Interviewer: This site is crowded with lysines, with a few acidic residues and a small hydrophobic patch among them. How does a nanobody grip such a charged, flexible set of side chains? The target is MoaC, the probable cyclic pyranopterin monophosphate synthase of Pyrobaculum aerophilum.

Target sequence: MIVDISKKPDVFRYARASANADVKKCNTAVAAKAATVASRYLPFLHPLPLSATAWCKDGKFYVEGIAHWQTGVEMDVLFGVLVGLLGSGAVKIENLRVEIKQKQTTPPIIENVNTSEAPITREGDLVASAYGRMKVVNLDIVKNPVEKGHPIYAAQTAAALNAKRLCELLGGPCPSVQHFKIEIITSDSVEVRTFIKARDITPAPEALFSAGVALLTIWDMIKKYEKDENGQYPYTYISELHLD

Starting nanobody: EVQLVESGGGLVQPGGSLTLSCAASGFTFSSYWLAWYRQAPGKKRELVAGISSGGDTVYMDSVKGRFTISRDNAKNSVYLQMNSLRAEDTAVYYCAAEYGDSYIDYWGQGTLVTVSS

Predicted complex (target, then binder):
Amino acid sequence: MIVDISKKPDVFRYARASANADVKKCNTAVAAKAATVASRYLPFLHPLPLSATAWCKDGKFYVEGIAHWQTGVEMDVLFGVLVGLLGSGAVKIENLRVEIKQKQTTPPIIENVNTSEAPITREGDLVASAYGRMKVVNLDIVKNPVEKGHPIYAAQTAAALNAKRLCELLGGPCPSVQHFKIEIITSDSVEVRTFIKARDITPAPEALFSAGVALLTIWDMIKKYEKDENGQYPYTYISELHLD
Amino acid sequence: EVQLVESGGGLVQPGGSLTLSCAASGFTFSSYWLAWYRQAPGKKRELVAGISSGGDTVYMDSVKGRFTISRDNAKNSVYLQMNSLRAEDTAVYYCAAEYGDSYIDYWGQGTLVTVSS
Repeated sequence: MIVDISKKPDVFRYARASANADVKKCNTAVAAKAATVASRYLPFLHPLPLSATAWCKDGKFYVEGIAHWQTGVEMDVLFGVLVGLLGSGAVKIENLRVEIKQKQTTPPIIENVNTSEAPITREGDLVASAYGRMKVVNLDIVKNPVEKGHPIYAAQTAAALNAKRLCELLGGPCPSVQHFKIEIITSDSVEVRTFIKARDITPAPEALFSAGVALLTIWDMIKKYEKDENGQYPYTYISELHLD
Repeated sequence: EVQLVESGGGLVQPGGSLTLSCAASGFTFSSYWLAWYRQAPGKKRELVAGISSGGDTVYMDSVKGRFTISRDNAKNSVYLQMNSLRAEDTAVYYCAAEYGDSYIDYWGQGTLVTVSS
């Protein structure tokens, strides 16, 4: 279910997300663009008119966004970081998190930074596997239906669909998916493993993307239960996301 | 003016029961997600139970099977039935309301529950 927001007022919504990754050159153009279309990929996000900026500093990749709208923008900027890092050639991503989210009555300033692009290589094995781990406060909520649906079943479906859609965001040739498998386990955290077989080009970015989308779908479905009293996420984040 | 007013807190022996009530005014109650949070001394405020506008419920592990959340939209009220109470359930309990896919819009002032011999 996409939650009913028809009665919410427009206010300025700001968020900044970040992750650690070892990349040679950051694809900030792809990240900013991906954040603006995140609702087309994360199935329960409301569409909104997002302005987004991305940058790298000291081994971290950042996306921030603002909208004058009815919903927060934290999931959109998280999605932007994920896609931006994949468009930067990342094979290991750590600590994908919301640094801050805010509502305010005056528009925040998003500074212009120079955008950059990096080519993504499609050389590699035609079979790929990825692993992701997300820390959450409320593991039991993940295991059970919530208002939006069942978090695990929704994540499996969103991941399978999105395994075929990363190239819409990155450009270039798409792998022809021959097989996709996902396993989601709740231990002391939410763990995901994806497996993709493709015909002509490596699906390694798609294995990472589908795992990340699964975790972000779960996060979005449970986010009201994960917030502290100040509306922040001090204990909810994707701690690791990498190729096997 | 939005108000959430908790009642029903008090002193109870281990194994006992209490019912908390939260009366709401100043907003369209039936459209809101309602919840109970609690805060023990020296701890962070934590979710106890939540109930959607459609009646779907969620519970923390530590209270599953012992606590039951319910709502009465005709009375603009949300309830927490607490059974088999333990000393670790001692806390201030807060009513909370949220509309949409955001964070808590309204908090109550809290009601104290003390579980002690």

Designer: All structures and binding outcomes here are computed predictions, and none is measured in an assay. Numbering runs sequentially along each chain, with no antibody scheme. Every edit is to the binder, on the running best.

Interviewer: Take D56S/V58L/D61K. In CDR2, D56 grazes target E147 and V58 rests on target I141 and Y225. Framework D61 lies against the similarly charged target D140.

Designer: The predicted effect is neutral, so the start remains the running best. The mutant has no reliable pose to explain why.

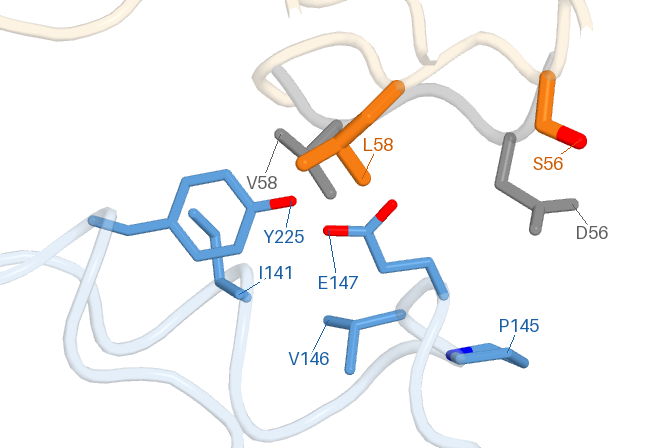
V58L and D56S near target I141, E147 and Y225, with old side chains gray, new ones orange and target residues blue. Dashes in these pictures mark polar contacts in a single prediction; the text counts only contacts that most of the models share.

Interviewer: What about W33A/G50W/D56S? W33 in CDR1 lies on target K224 and Y225, G50 in CDR2 has no stable contact, and D56 skims target E147.

Designer: That is expected to hurt. The pose is uncertain, but a ring at 50 may fail to replace what is lost at 33 in this combination.

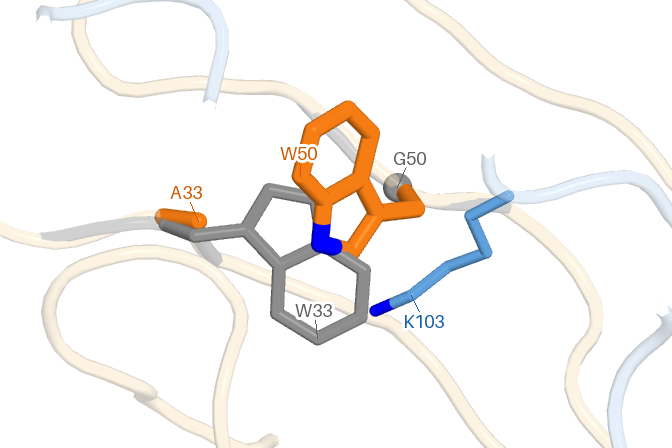
W33A and G50W with target K103, the old binder overlaid on the new pose.

Interviewer: And D56K/D61K, reversing the charges beside target E147 and D140?

Designer: The prediction is essentially unchanged. Lysines should complement those acids, but neither a benefit nor a dependable pose emerges.

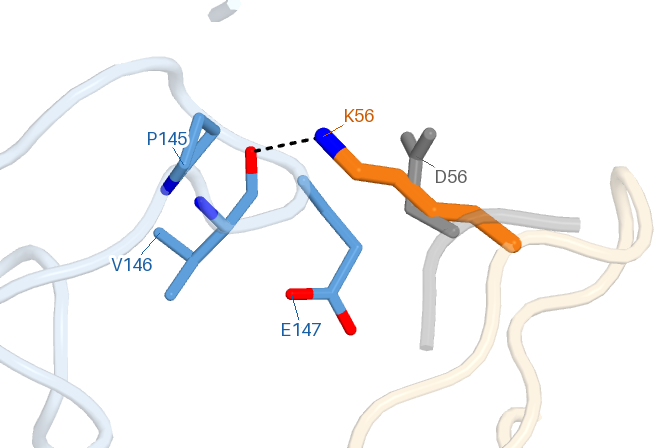
D56K beside target P145, V146 and E147.

Interviewer: What does V58L do alone, where valine meets target I141 and Y225?

Designer: It is expected to help slightly, and becomes the running best. Leucine keeps both partners, perhaps filling the hydrophobic patch a little better. Elsewhere, binder M60 reaches target I141, and binder E98 forms a salt bridge with target K224.

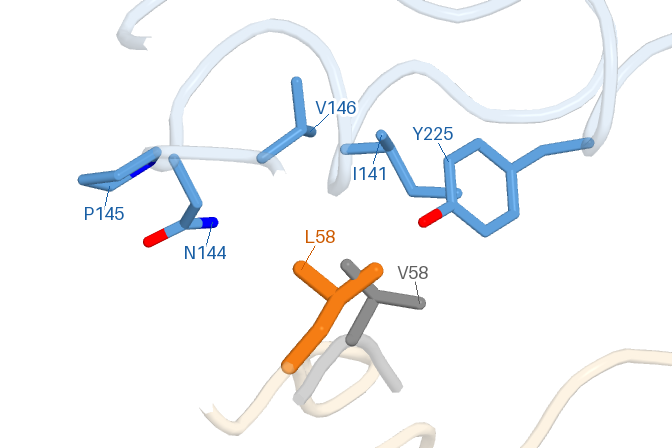
V58L with target I141 and Y225.

Interviewer: Then D56S/L58F? D56 now has no lasting contact, while L58 covers that same patch.

Designer: The predicted effect is neutral, so L58 stays. Phenylalanine meets the same target I141 and Y225, apparently adding little, and S56 finds no partner.

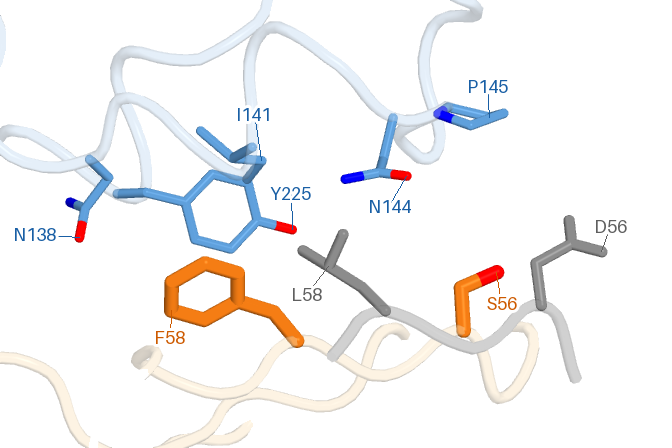
L58F and D56S with target I141, P145 and Y225.

Interviewer: How about A97K/I104L, at two CDR3 positions that make no consistent contact with the target?

Designer: The predicted effect is strongly negative, with no trustworthy pose. Contacts don't explain it, though these residues might support the loop's shape.

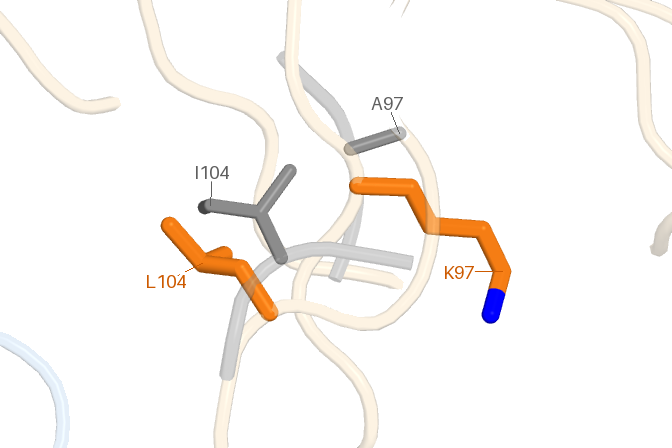
I104L and A97K, with no target residue close enough to draw.

Interviewer: Consider L58V/D101Y. L58 sits on the hydrophobic patch. D101 in CDR3 touches target V3 and forms salt bridges with target K148 and K223, close to target D220.

Designer: This is expected to hurt badly, and the pose is unresolved. Since valine at 58 is only slightly behind leucine, the likelier cause is replacing an acid between two lysines with a bulky, neutral ring.

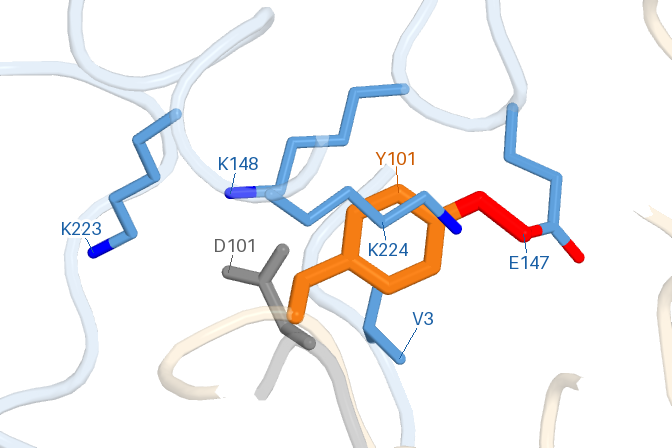
D101Y among target V3, K148, K223 and K224.

Interviewer: And Y99W? That CDR3 tyrosine leans on target K7 and K8.

Designer: The predicted effect is large and negative. No convincing pose remains, so I can only infer that the bigger ring fits poorly against the target's N-terminal loop.

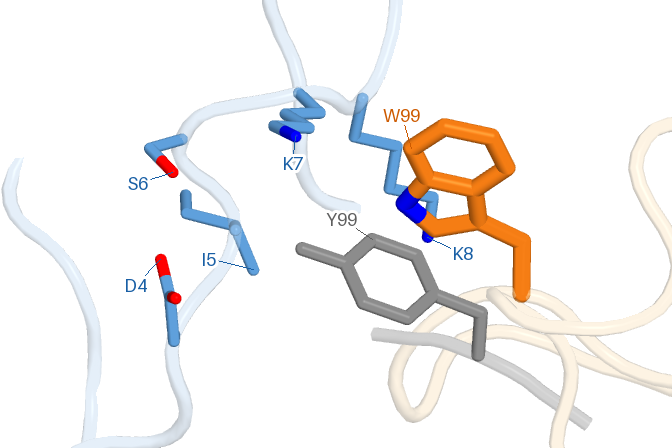
Y99W beside target D4, I5, K7 and K8.

Interviewer: What of L58W, where leucine contacts target I141 and Y225?

Designer: It is expected to hurt, and leaves the placement uncertain. The patch accommodates valine, leucine and phenylalanine, so tryptophan probably exceeds the available room.

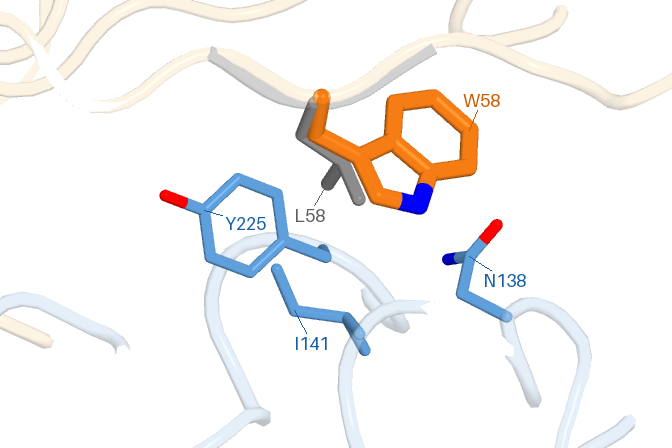
L58W with target N138, I141 and Y225, the old binder overlaid on the new pose.

Interviewer: Now D56S/S102D/Y103W. D56 has no regular partner. In CDR3, S102 brushes target K8, K224 and K227, and Y103 lies along target K227, D228 and E229.

Designer: The predicted effect is positive, and all three edits enter the running best. D102 forms salt bridges with target K8, R13, K101 and K227. W103 lies against target K227, E229, N230 and G231, while S56 stays unengaged. An acid in that basic cluster is a plausible reason, though no edit is isolated.

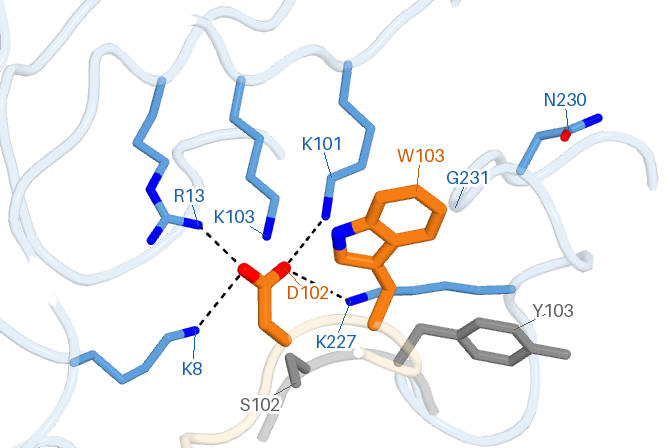
Y103W and S102D among target K8, R13, K101, K227 and N230.

Interviewer: Suppose we keep D102 and apply S56D/W103Y, changing the unengaged serine and the ring beside target K227 and G231.

Designer: That is expected to hurt. Y103 moves to target K101, Q102 and K103, retaining G231, while D56 makes no firm contact. This suggests that the ring matters more here, though both positions change.

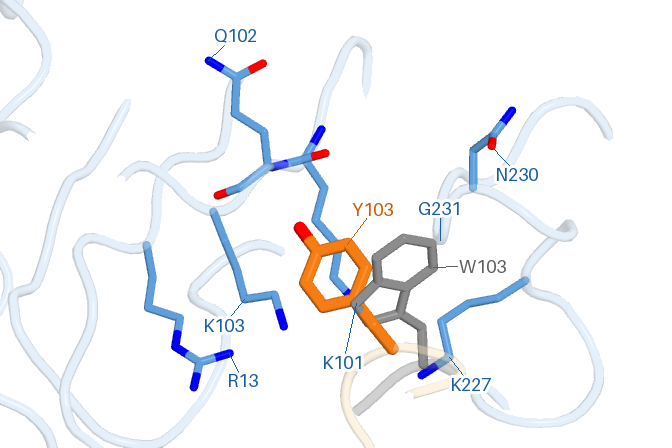
W103Y with target K101, Q102, K103 and G231.

Interviewer: What happens with W33D/G50Y/L58V? W33 covers target K224 and Y225, G50 has no partner, and L58 meets target I141 and Y225.

Designer: The predicted effect is strongly positive, making this the running best. The pose shifts. Y50 takes over the packing against target K224 and Y225, D33 forms a salt bridge with that lysine despite nearby target E147, and V58 keeps the patch. Unlike the earlier A33 and W50, this pair supplies a complementary charge as well as a ring, which may explain the difference.

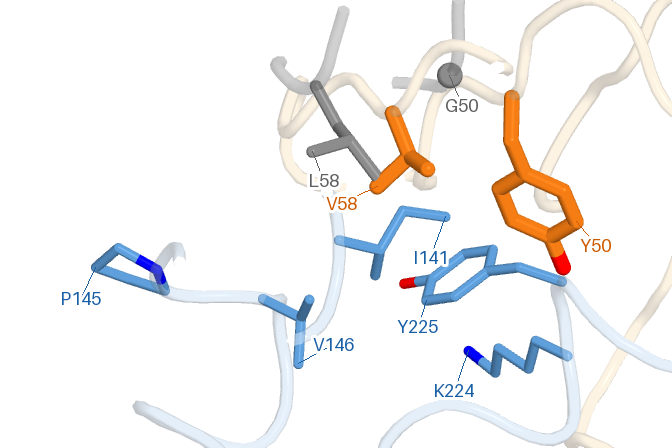
L58V and G50Y with target I141, K224 and Y225.

Interviewer: And D61K/G100N/W103Y? D61 hydrogen-bonds to the backbone of target D140, and G100 in CDR3 skims target V3, D4, I5 and K224. W103 now rests on target K101 to K103 and bonds to the backbone of target N230.

Designer: Together they are expected to hurt. N100 bonds to the backbone of target D4, and Y103 to that of target K101 to K103. However, K61 loses its predecessor's bond, and binder Y99 loses target D4 and I5. The new bonds may not repay those losses.

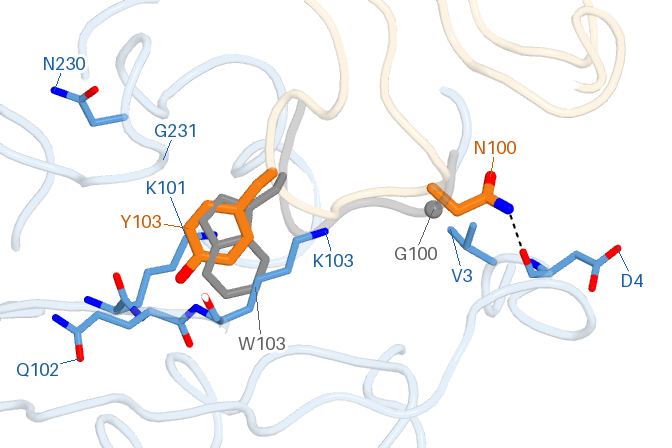
W103Y and G100N with target V3, D4, K101, Q102 and K103.

Interviewer: How does D61K/Y99W/W103Y compare? D61 and W103 start as before, and Y99 hydrogen-bonds to target D4 while touching target I5, K7 and K8.

Designer: Its predicted effect is negative. K61 hardly reaches target D140, and Y103 again bonds to the target's strand. W99 contacts target K7, K8 and P9 but loses D4, which hints that the tyrosine hydroxyl is useful.

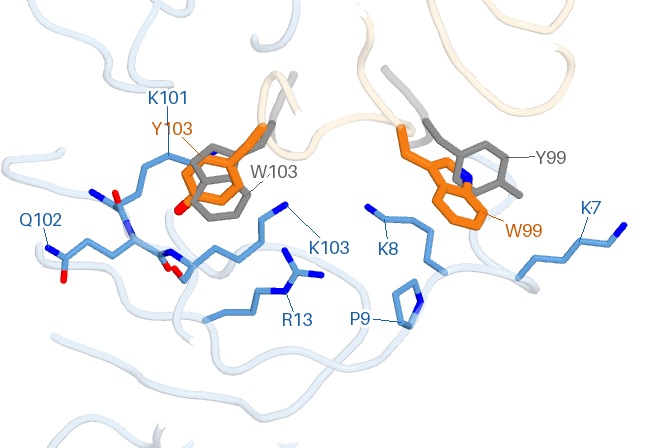
W103Y and Y99W with target K7, K8, P9, K101 and K103.

Interviewer: Take S53K/D101E. S53 in CDR2 grazes target E147. D101 pairs with target K148 and K223 and touches target V3 and K224.

Designer: This is expected to help, and both edits join the running best. K53 has no persistent contact. E101 keeps the packing and the bridge to target K148, while binder D102 trades target K8 and R13 for hydrogen bonds to target T71 and G72. These contacts don't clearly explain the gain.

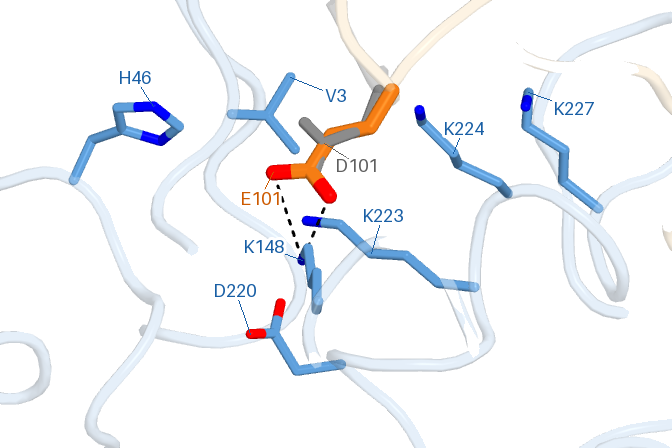
D101E among target V3, K148, D220 and K223.

Interviewer: What about Y50Q, at the ring lying on target K224 and Y225?

Designer: It is expected to hurt severely, and no reliable pose survives. Glutamine probably cannot replace the broad, flat surface that tyrosine offers those side chains.

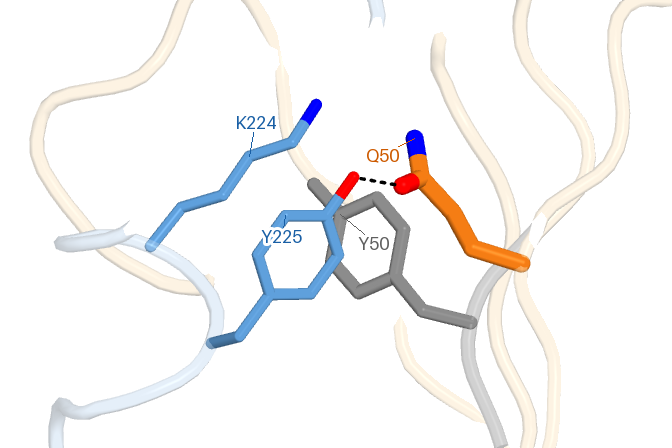
Y50Q beside target K224 and Y225.

Interviewer: And S56N/A97T/W103Y? S56 brushes target E147, A97 has no partner, and W103 contacts target R13, G72 and K101 to K103.

Designer: The predicted effect is neutral, so the running best stands. N56 engages target V146 and E147, Y103 bonds to the backbone of the target's strand, and T97 stays unengaged. Binder D102 regains target K8 but loses T71 and G72, so gains and losses may cancel.

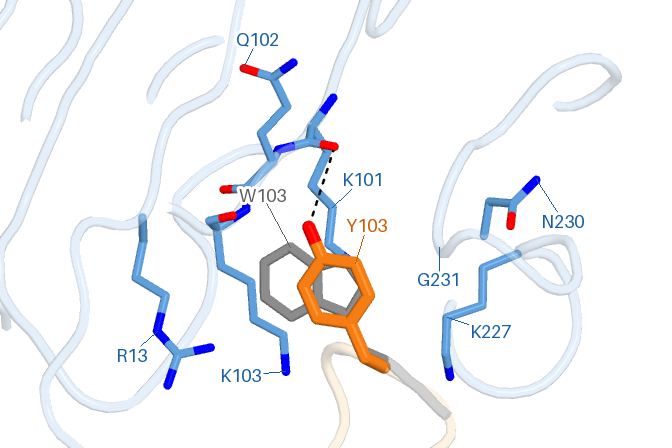
W103Y with target R13, K101, K103 and N230.

Interviewer: What does D61Q do? The aspartate bonds to the backbone of target D140 while sitting near its negative charge.

Designer: Little change is predicted, and the edit is dropped. Glutamine only grazes that residue, so relief from repulsion may offset the lost bond.

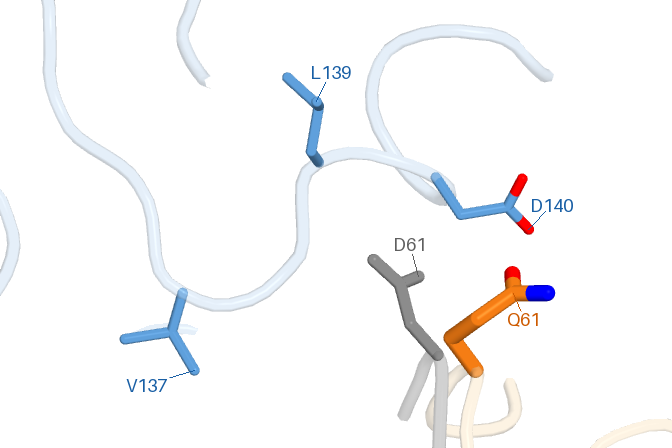
D61Q near target V137, L139 and D140.

Interviewer: Consider S52H/D61K/W103F. S52 in CDR2 skims target E147, D61 bonds to target D140, and W103 contacts target R13, G72 and K101 to K103.

Designer: The predicted effect is positive, and the mutant becomes the running best. H52 lies against target E147 and Y225, hydrogen-bonding to the latter. K61 touches target D140, F103 spans target K101 to K103, N230 and G231, and binder D102 regains its bridges to target K8 and R13. Histidine's extra reach may contribute, but the credit belongs to the set.

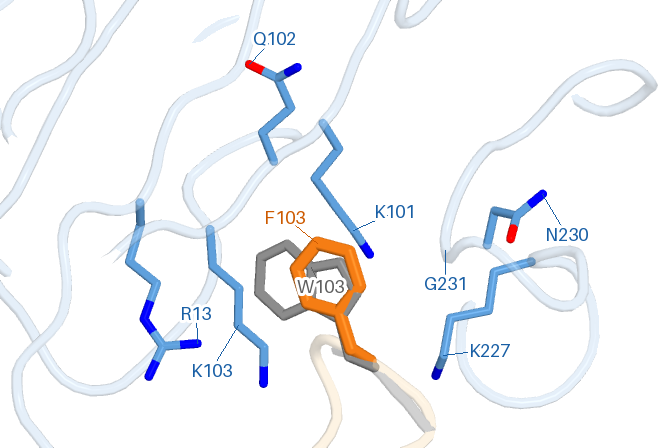
W103F with target K101, Q102, K103, N230 and G231.

Interviewer: Which design is best overall?

Designer: That one, with a strongly positive predicted effect relative to the start and a confidently modelled interface. It carries W33D/G50Y/S52H/S53K/D56S/D61K/D101E/S102D/Y103F.

Its sequence: EVQLVESGGGLVQPGGSLTLSCAASGFTFSSYDLAWYRQAPGKKRELVAYIHKGGSTVYMKSVKGRFTISRDNAKNSVYLQMNSLRAEDTAVYYCAAEYGEDFIDYWGQGTLVTVSS

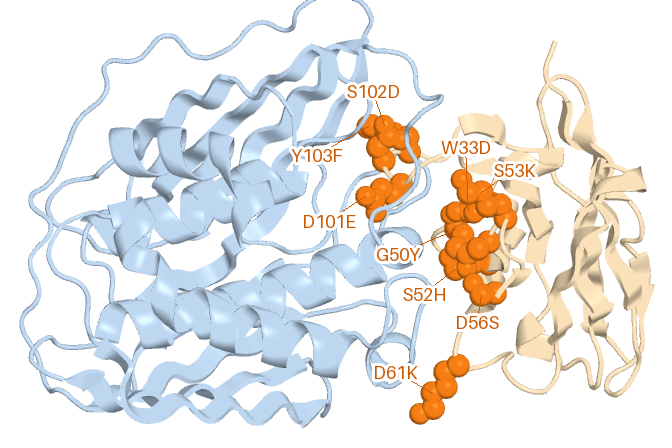
The whole final complex, with the target pale blue, the binder pale orange and side chains that differ from the start as orange spheres.

Interviewer: So what does this target want from a binder?

Designer: The predictions favor acids facing its basic residues: binder 33 at target K224, binder 101 at target K148 and K223, and binder 102 at target K8 and R13. Binder E98 and D105 add bridges to target K227 and K8.

They also favor rings beside those charges. Binder Y50, accompanied by H52, covers target Y225, and binder Y99 fits the target's N-terminal loop. Binder 103 holds an aromatic ring throughout, with tryptophan and phenylalanine appearing in improved mutants, while no mutant restoring tyrosine comes out ahead. Binder 58 suits a moderate hydrophobic side chain, such as valine or leucine, against target I141 and Y225. Binder 56 and 61 show no clear preference.

The predictions argue against tryptophan at binder 58 or 99 and glutamine at 50. On the less direct evidence of combined edits, they also disfavor replacing the acid at 101 with tyrosine, and making A97K/I104L in CDR3, even though neither of those two positions steadily touches the target.